Antibody Substitutions Against a HigA Family Antidote Protein

The target is a HigA family addiction module antidote protein from Labilibaculum: MRQSITKAMKTIDNLTPYIATHLGEVLSDELEANGITQTEFSKTTGINKNLLTEIIEGKQNINGELSIMLEQALGIHAEYWLELQKNYESDRTKIEVTNKAC

The starting binder is an antibody Fv: VH: QVQLVQSGAEVKKPGASVKVSCKASGYTFTDDGLNWVRQAPGQGLEWMGWISPGKGFINYAQKVQGRVTMTADTSTSTAYMDLRSLRSDDTAVYYCARALDDDGVFLMDVWGQGTTVTVSS VL: DIVMTQTPLSLSVTPGQPASISCKSSQSLESLDGPTFLYWYLQKPGQPPQLLIYKVSNRFSGVPDRFSGSGSGTDFTLKISRVEAEDVGIYYCMQDLNSPDTFGQGTKVEIK

The two are predicted to dock like this:
């Protein structure tokens, strides 16, 4: 096998360094850092308790209305939350494509 | 020994405002939230909203949004509910109730004695 | 809003006999990875409400063991195994899964 092909295979493996991070992980970390329980956050925001659990666990995405609720509650811009979600979907797709190419 | 003591009865005309107080004792006021719940004569209970005095969080029931303001004074351990533009169907007993965060739920474990607000022309 | 429907609206019970109160929610109160958000309150004559049961079946501190809660999904039951004079009042079920918190319309329990 030519050395250039083997080197190219290693380079491809190095081009997928991302971890796909769902906005729910960031939300969970923010709540924990500020000493806010999920129950308290649901009560404050009016977000359904099941929906909040699903978001935090990375099982559910948010919409524009929820991003505004997160901004109002945490002081972090709605656009930031939506960008995290967008980046998660993009990064997940890149990881999935790379795994199938192997 | 946890206790919530509310202000006395009020009689108001339509269009006026009422401010009900709820003084807490026997626990650290900033550790737990407070619900406001009302009960019209001969009727069931209606949740009006919630405040976290320690963190400044507030959530109002949609039905009263725009007419209600909930505040807390941590120096006196007292919460307030101000209801504006009163109507006759606001006649009720108004309760404050502690929101104790316990094992994944909020408990309304301690209630004030209630404040009767009568709105009549 | 989640609608909470109680039956019966009124009970007249001979002292020492059992009582049973039904509460039906317009949607499931179960959480996928956590508790079921169903509570029972008692309002005795001339008093504020008091917490009896949380998470369907957990008795609050100081609540006698003659009170028991059961159910799942949308259908819940409060039972009093032997009604005593001090159990007279209006019983409310409540949910806080979804904002706003909502109560059933109440069940009045009286002694014959």

The site centers on target G35 to N50, a stretch of helix and loop. The binder's heavy chain faces target G35 to T44, while its light chain mainly faces target K43 to N50. Numbering is sequential along each chain.

All structures and outcomes here are computed, with each effect drawn from comparing predicted interfaces rather than from measurement. Each step alters the parent sequence, meaning the best design so far.

1. Light-chain F37 rests against target K49, and light-chain L97 shares a backbone hydrogen bond with it. What would you expect from light-chain F37E + L97N? Result: Expect roughly unchanged binding, so the parent sequence stays. Light-chain E37 forms a salt bridge with target K49, while light-chain N97 loses the backbone bond. The two effects may offset each other.

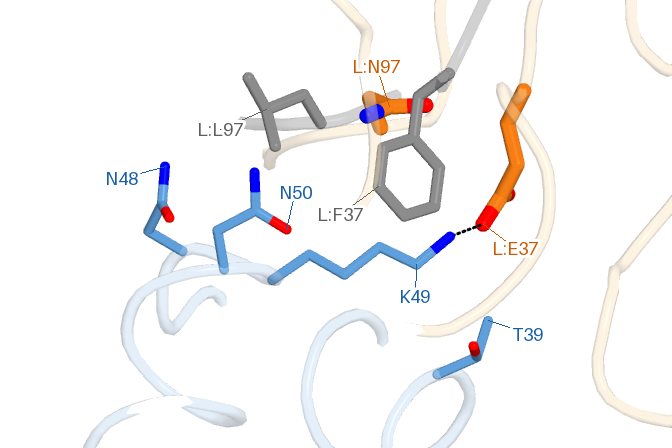
Light-chain F37E + L97N near target N48, K49 and N50, with old side chains gray, new ones orange and target residues blue. Here and below, any dashes link polar atoms that lie close in one sampled model; the text follows the consensus of the predictions, so the two can differ.

2. Heavy-chain D101, in CDR-H3, hydrogen-bonds to target T37. Is the heavy-chain D101E variant a weaker or stronger partner? Result: Stronger, the prediction says, and it becomes the parent sequence. Glutamate keeps the bond and also lies against target T37. Its extra reach probably improves the fit, despite the like charge of target E40 nearby.

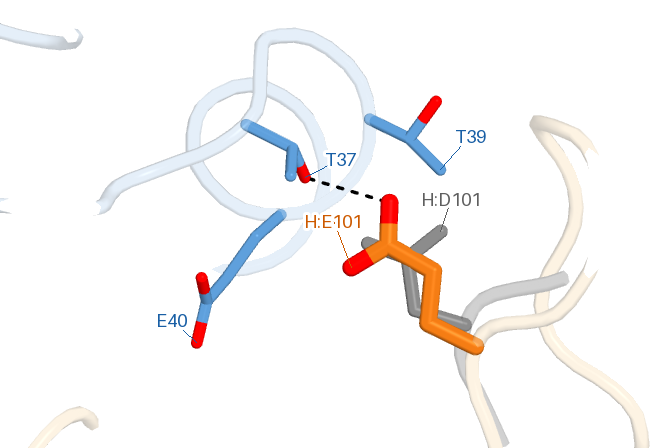
Heavy-chain D101E with target T37, T39 and E40.

3. Heavy-chain F57, in CDR-H2, covers target I36, E40 and T44. In which direction, if any, does heavy-chain F57T move binding? Result: Sharply downward in predicted strength. No reliable bound arrangement emerges. Threonine may be too small and polar to cover this patch.

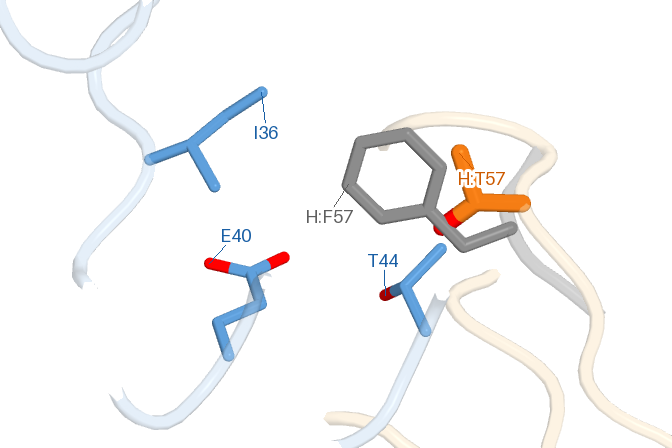
Heavy-chain F57T with target I36, E40 and T44.

4. Heavy-chain S52 only grazes target E40. If heavy-chain S52R were the only difference, would binding remain the same? Result: Yes, predicted binding stays about level, and the parent sequence stands. Arginine gains a salt bridge to target E40, but heavy-chain W50 loses its hydrogen bond to the target K43 backbone, perhaps cancelling the benefit.

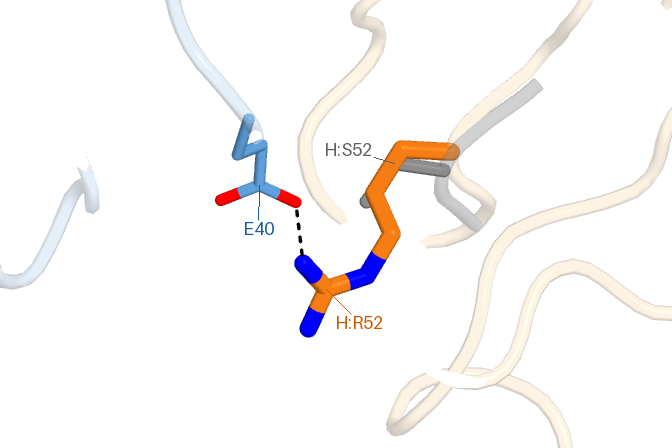
Heavy-chain S52R with target E40.

5. Heavy-chain I58 hardly reaches target T44, whereas heavy-chain F106 presses against target T39, E40 and K43. Does heavy-chain I58T + F106L hold the target more firmly? Result: No, about as firmly in the prediction, and neither is kept. Leucine still meets target T39 and K43, suggesting that a nonpolar side chain can serve without a ring.

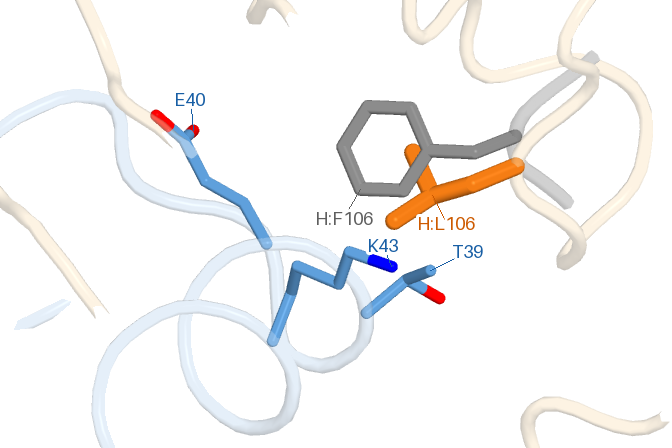
Heavy-chain F106L with target T39, E40 and K43.

6. Heavy-chain I58 skims target T44, and light-chain L97 meets target K49 through both packing and a backbone hydrogen bond. What would you expect from heavy-chain I58T + light-chain L97V? Result: Expect much the same binding, so the parent sequence stays. Valine loses the packing but preserves the backbone bond, which suggests that leucine's full length is dispensable.

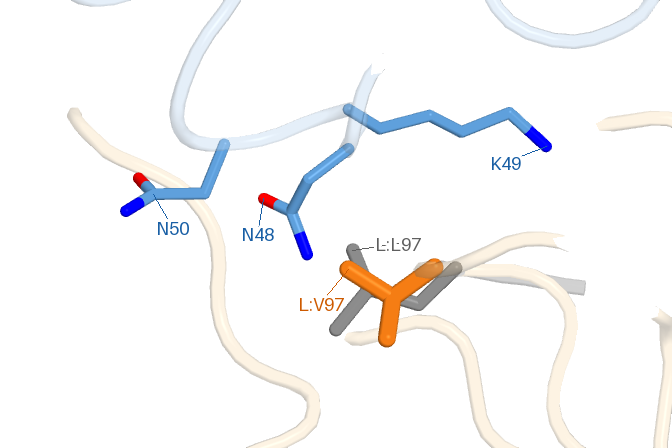
Light-chain L97V with target N48, K49 and N50.

7. Heavy-chain F106 lies across target T39, E40 and K43, and light-chain F37 leans on target K49. Does heavy-chain F106D + light-chain F37E make a weaker or stronger partner? Result: Far weaker, as modelled, with no dependable placement on the target. Light-chain F37E is tolerated in the pair of step 1, so suspicion falls on the aspartate, which would replace nonpolar packing with a negative charge near target E40.

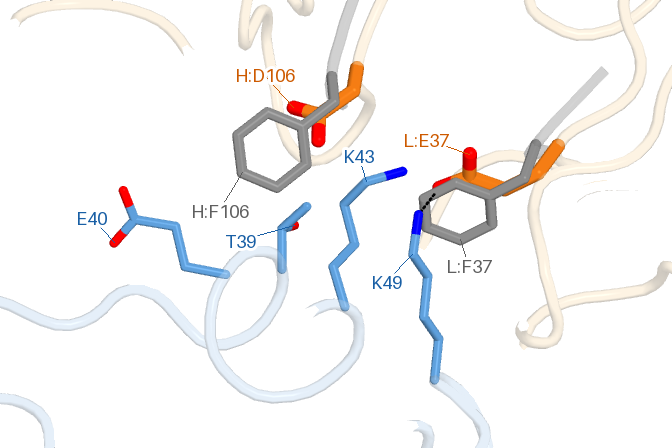
Heavy-chain F106D + light-chain F37E with target T39, E40, K43 and K49.

8. The ring of heavy-chain F106 touches both acidic target E40 and basic target K43. Which way, if either, does binding go with heavy-chain F106K? Result: Predicted binding falls steeply, and the bound structure is uncertain. Together with steps 5 and 7, this suggests that burying either charge here is costly.

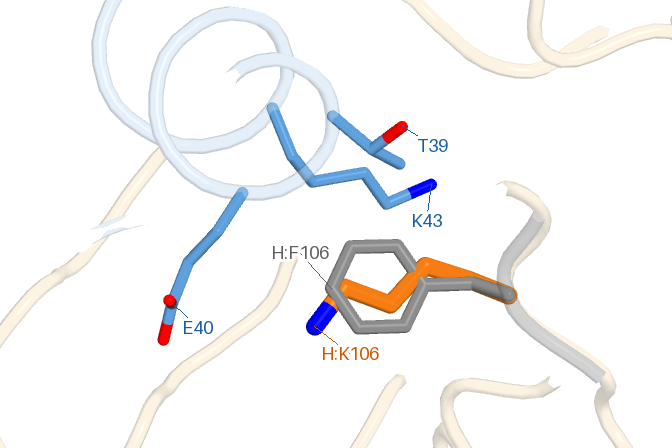
Heavy-chain F106K with target T39, E40 and K43.

9. Light-chain L97, in CDR-L3, sits against target K49 and bonds to its backbone. With light-chain L97R alone, would binding remain the same? Result: No, it is predicted to decrease greatly, leaving no trustworthy complex to inspect. Since variants carrying asparagine or valine hold up, the likely trouble is a long, positive side chain beside the target's lysine.

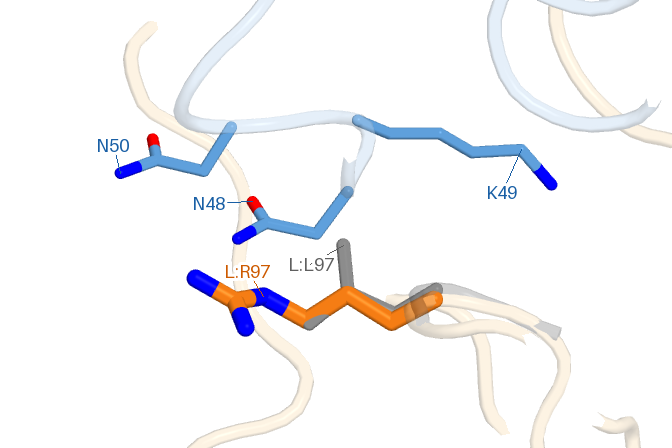
Light-chain L97R with target N48, K49 and N50.

10. Heavy-chain I58 makes only glancing contact with target T44. Does heavy-chain I58R leave the target bound more firmly? Result: No, about as firmly by prediction, and it is not kept. Arginine scarcely reaches the target either, which probably explains the tolerance.

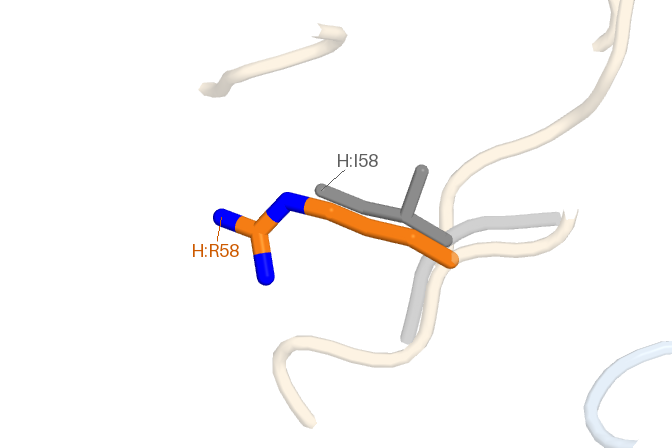
Heavy-chain I58R, with no target residue close enough to draw.

11. Heavy-chain F57 rests on target I36, E40 and T44. What would you expect from heavy-chain F57Y? Result: Expect weaker binding. Tyrosine retains target I36 and T44 but loses target E40. Its added hydroxyl may be awkward to accommodate in a snug, largely nonpolar contact.

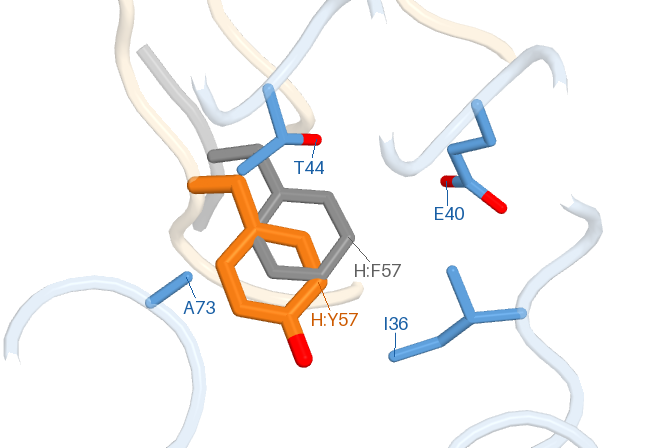
Heavy-chain F57Y with target I36, E40, T44 and A73.

12. Heavy-chain F57 spans target I36, E40 and T44, while light-chain N98 just brushes target G46 and N48. Is heavy-chain F57L + light-chain N98Q a weaker or stronger partner? Result: Stronger, as computed, and both join the parent sequence. Leucine covers the same patch, glutamine hydrogen-bonds to target N48, and heavy-chain E101 gains a hydrogen bond to target T39. These bonds plausibly help, but neither substitution can be credited alone.

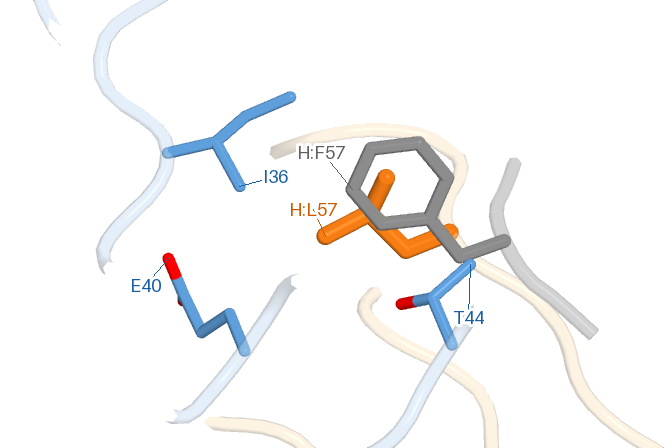
Heavy-chain F57L with target I36, E40 and T44.

13. Light-chain D101 forms a salt bridge with target K43. In which direction, if any, does light-chain D101E shift binding? Result: No clear shift is predicted, so aspartate stays. The bridge persists, suggesting that charge matters more than length here.

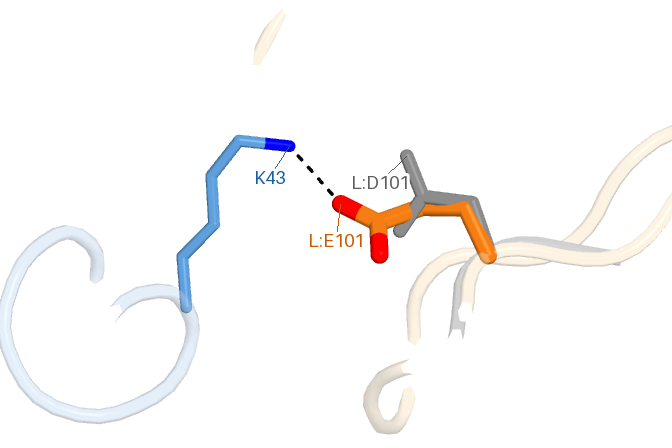
Light-chain D101E with target K43.

14. Heavy-chain L57 nestles against target I36, E40 and T44. If heavy-chain L57S were the only change, would binding hold steady? Result: No, predicted binding drops a long way. Of that patch, serine reaches only target T44. As with threonine, a small polar side chain seems unable to fill the space.

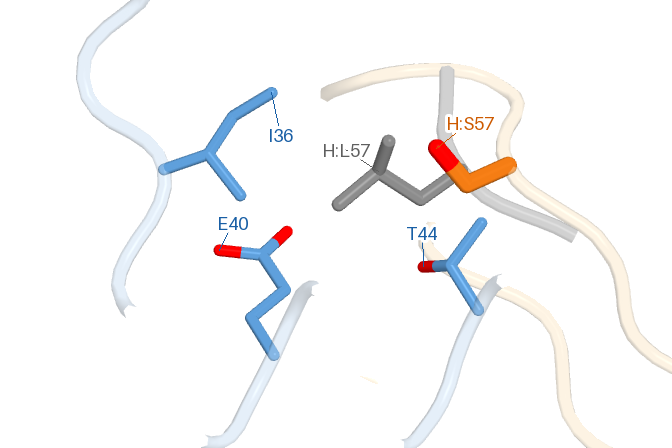
Heavy-chain L57S with target I36, E40 and T44.

15. Heavy-chain E101 lies against and hydrogen-bonds to target T37 and T39, whereas heavy-chain D103 has no lasting target contact. Does heavy-chain E101D + D103E grip more firmly? Result: No, less firmly in the prediction. Heavy-chain D101 keeps the bond to target T37 but loses the packing and the bond to target T39, while heavy-chain E103 stays unengaged. Shorter reach is the likely cause, in agreement with step 2.

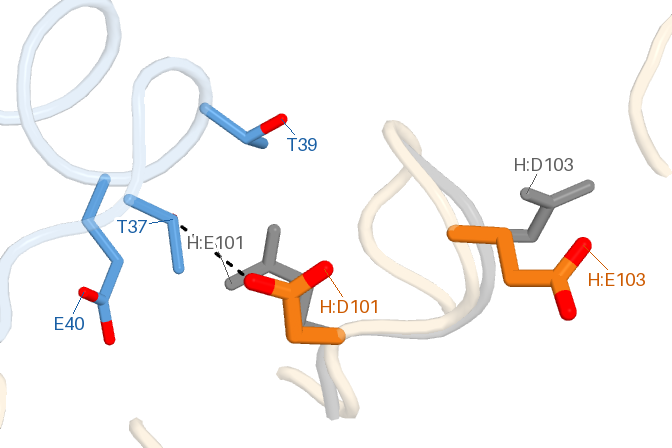
Heavy-chain E101D + D103E with target T37, T39 and E40.

16. Heavy-chain E101 offers its carboxylate to target T37 and T39. What would you expect from heavy-chain E101Y? Result: Expect much weaker binding. Tyrosine touches both threonines but hydrogen-bonds to neither, and light-chain D96 loses its hold on target K49. The bulky ring may disturb the fit well beyond its own loop.

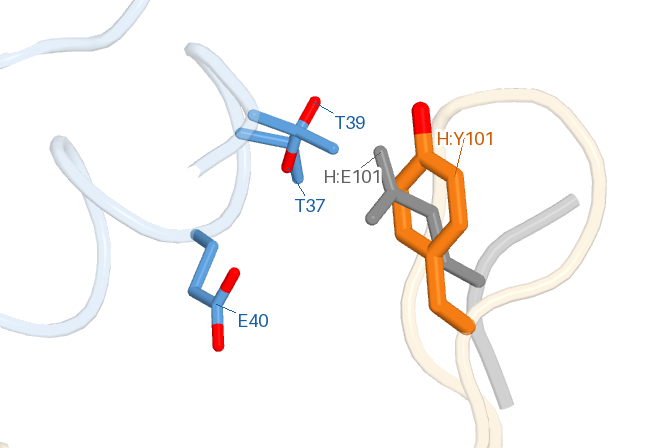
Heavy-chain E101Y with target T37, T39 and E40.

17. Light-chain L32, in CDR-L1, has no consistent target contact in the parent sequence. Is light-chain L32F a weaker or stronger partner? Result: Neither, by prediction, so leucine stays. The ring merely brushes target N50 and K59, probably too lightly to matter.

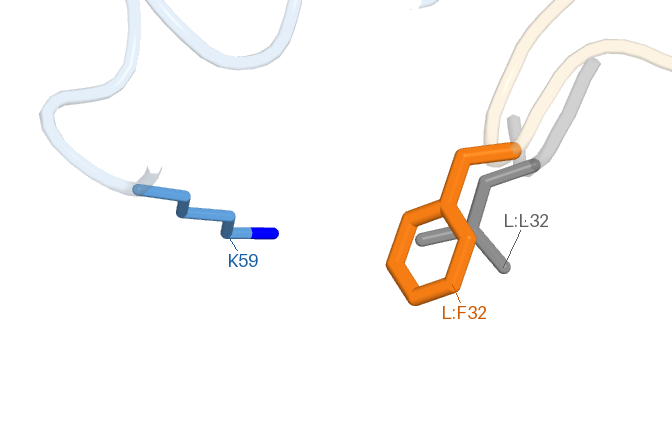
Light-chain L32F with target K59.

18. Light-chain S99 sits against target G46. Which way, if either, does light-chain S99A move binding? Result: Upward, with predicted binding improving, and alanine joins the parent sequence. It only grazes target K43 and G46, so the contacts do not explain the gain.

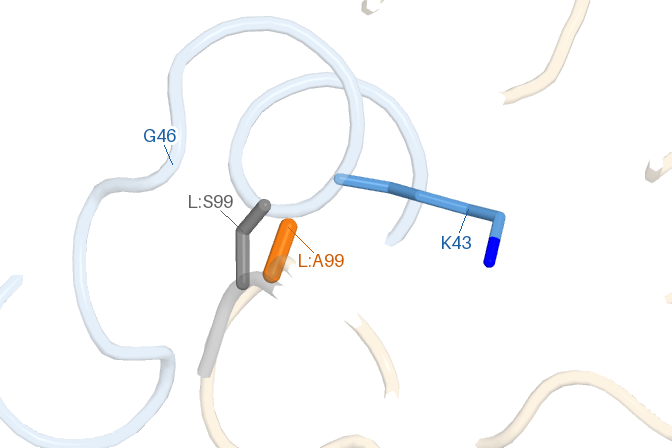
Light-chain S99A with target K43 and G46.

The best design overall carries heavy-chain F57L + D101E and light-chain N98Q + S99A. Its interface is confidently modelled, and its predicted binding ranks far above that of the starting binder.

Its sequence is: VH: QVQLVQSGAEVKKPGASVKVSCKASGYTFTDDGLNWVRQAPGQGLEWMGWISPGKGLINYAQKVQGRVTMTADTSTSTAYMDLRSLRSDDTAVYYCARALEDDGVFLMDVWGQGTTVTVSS VL: DIVMTQTPLSLSVTPGQPASISCKSSQSLESLDGPTFLYWYLQKPGQPPQLLIYKVSNRFSGVPDRFSGSGSGTDFTLKISRVEAEDVGIYYCMQDLQAPDTFGQGTKVEIK

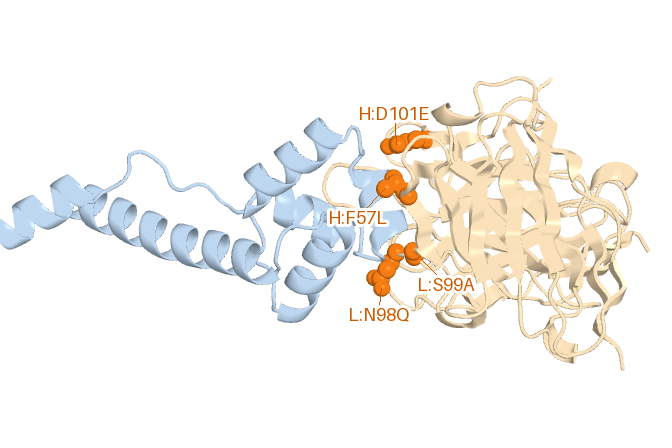
The whole final complex, with the target pale blue, the binder pale orange and side chains that differ from the start shown as orange spheres.

What does this target want from a binder? The predictions favor sizeable nonpolar side chains, leucine or phenylalanine, at heavy-chain 57 over target I36, E40 and T44, and at heavy-chain 106 against target T39 and K43. At heavy-chain 101 they favor glutamate, which can hydrogen-bond to both target T37 and T39.

The favored design also pairs the site's lysines with acids: light-chain D96 meets target K49, and light-chain D101 meets target K43, where glutamate does about as well. Heavy-chain N35, W50 and N59 surround target K43, and heavy-chain K55 bridges to target E40, although these and light-chain D96 are never varied. In CDR-L3, the predictions favor an uncharged residue at light-chain 97 and alanine at light-chain 99, with glutamine at light-chain 98 supported only alongside heavy-chain L57.

They disfavor serine, threonine or tyrosine at heavy-chain 57, a charge at heavy-chain 106, tyrosine at heavy-chain 101 and arginine at light-chain 97. An extra salt bridge, or more bulk at the edge of the site, brings no predicted gain in the variants tried.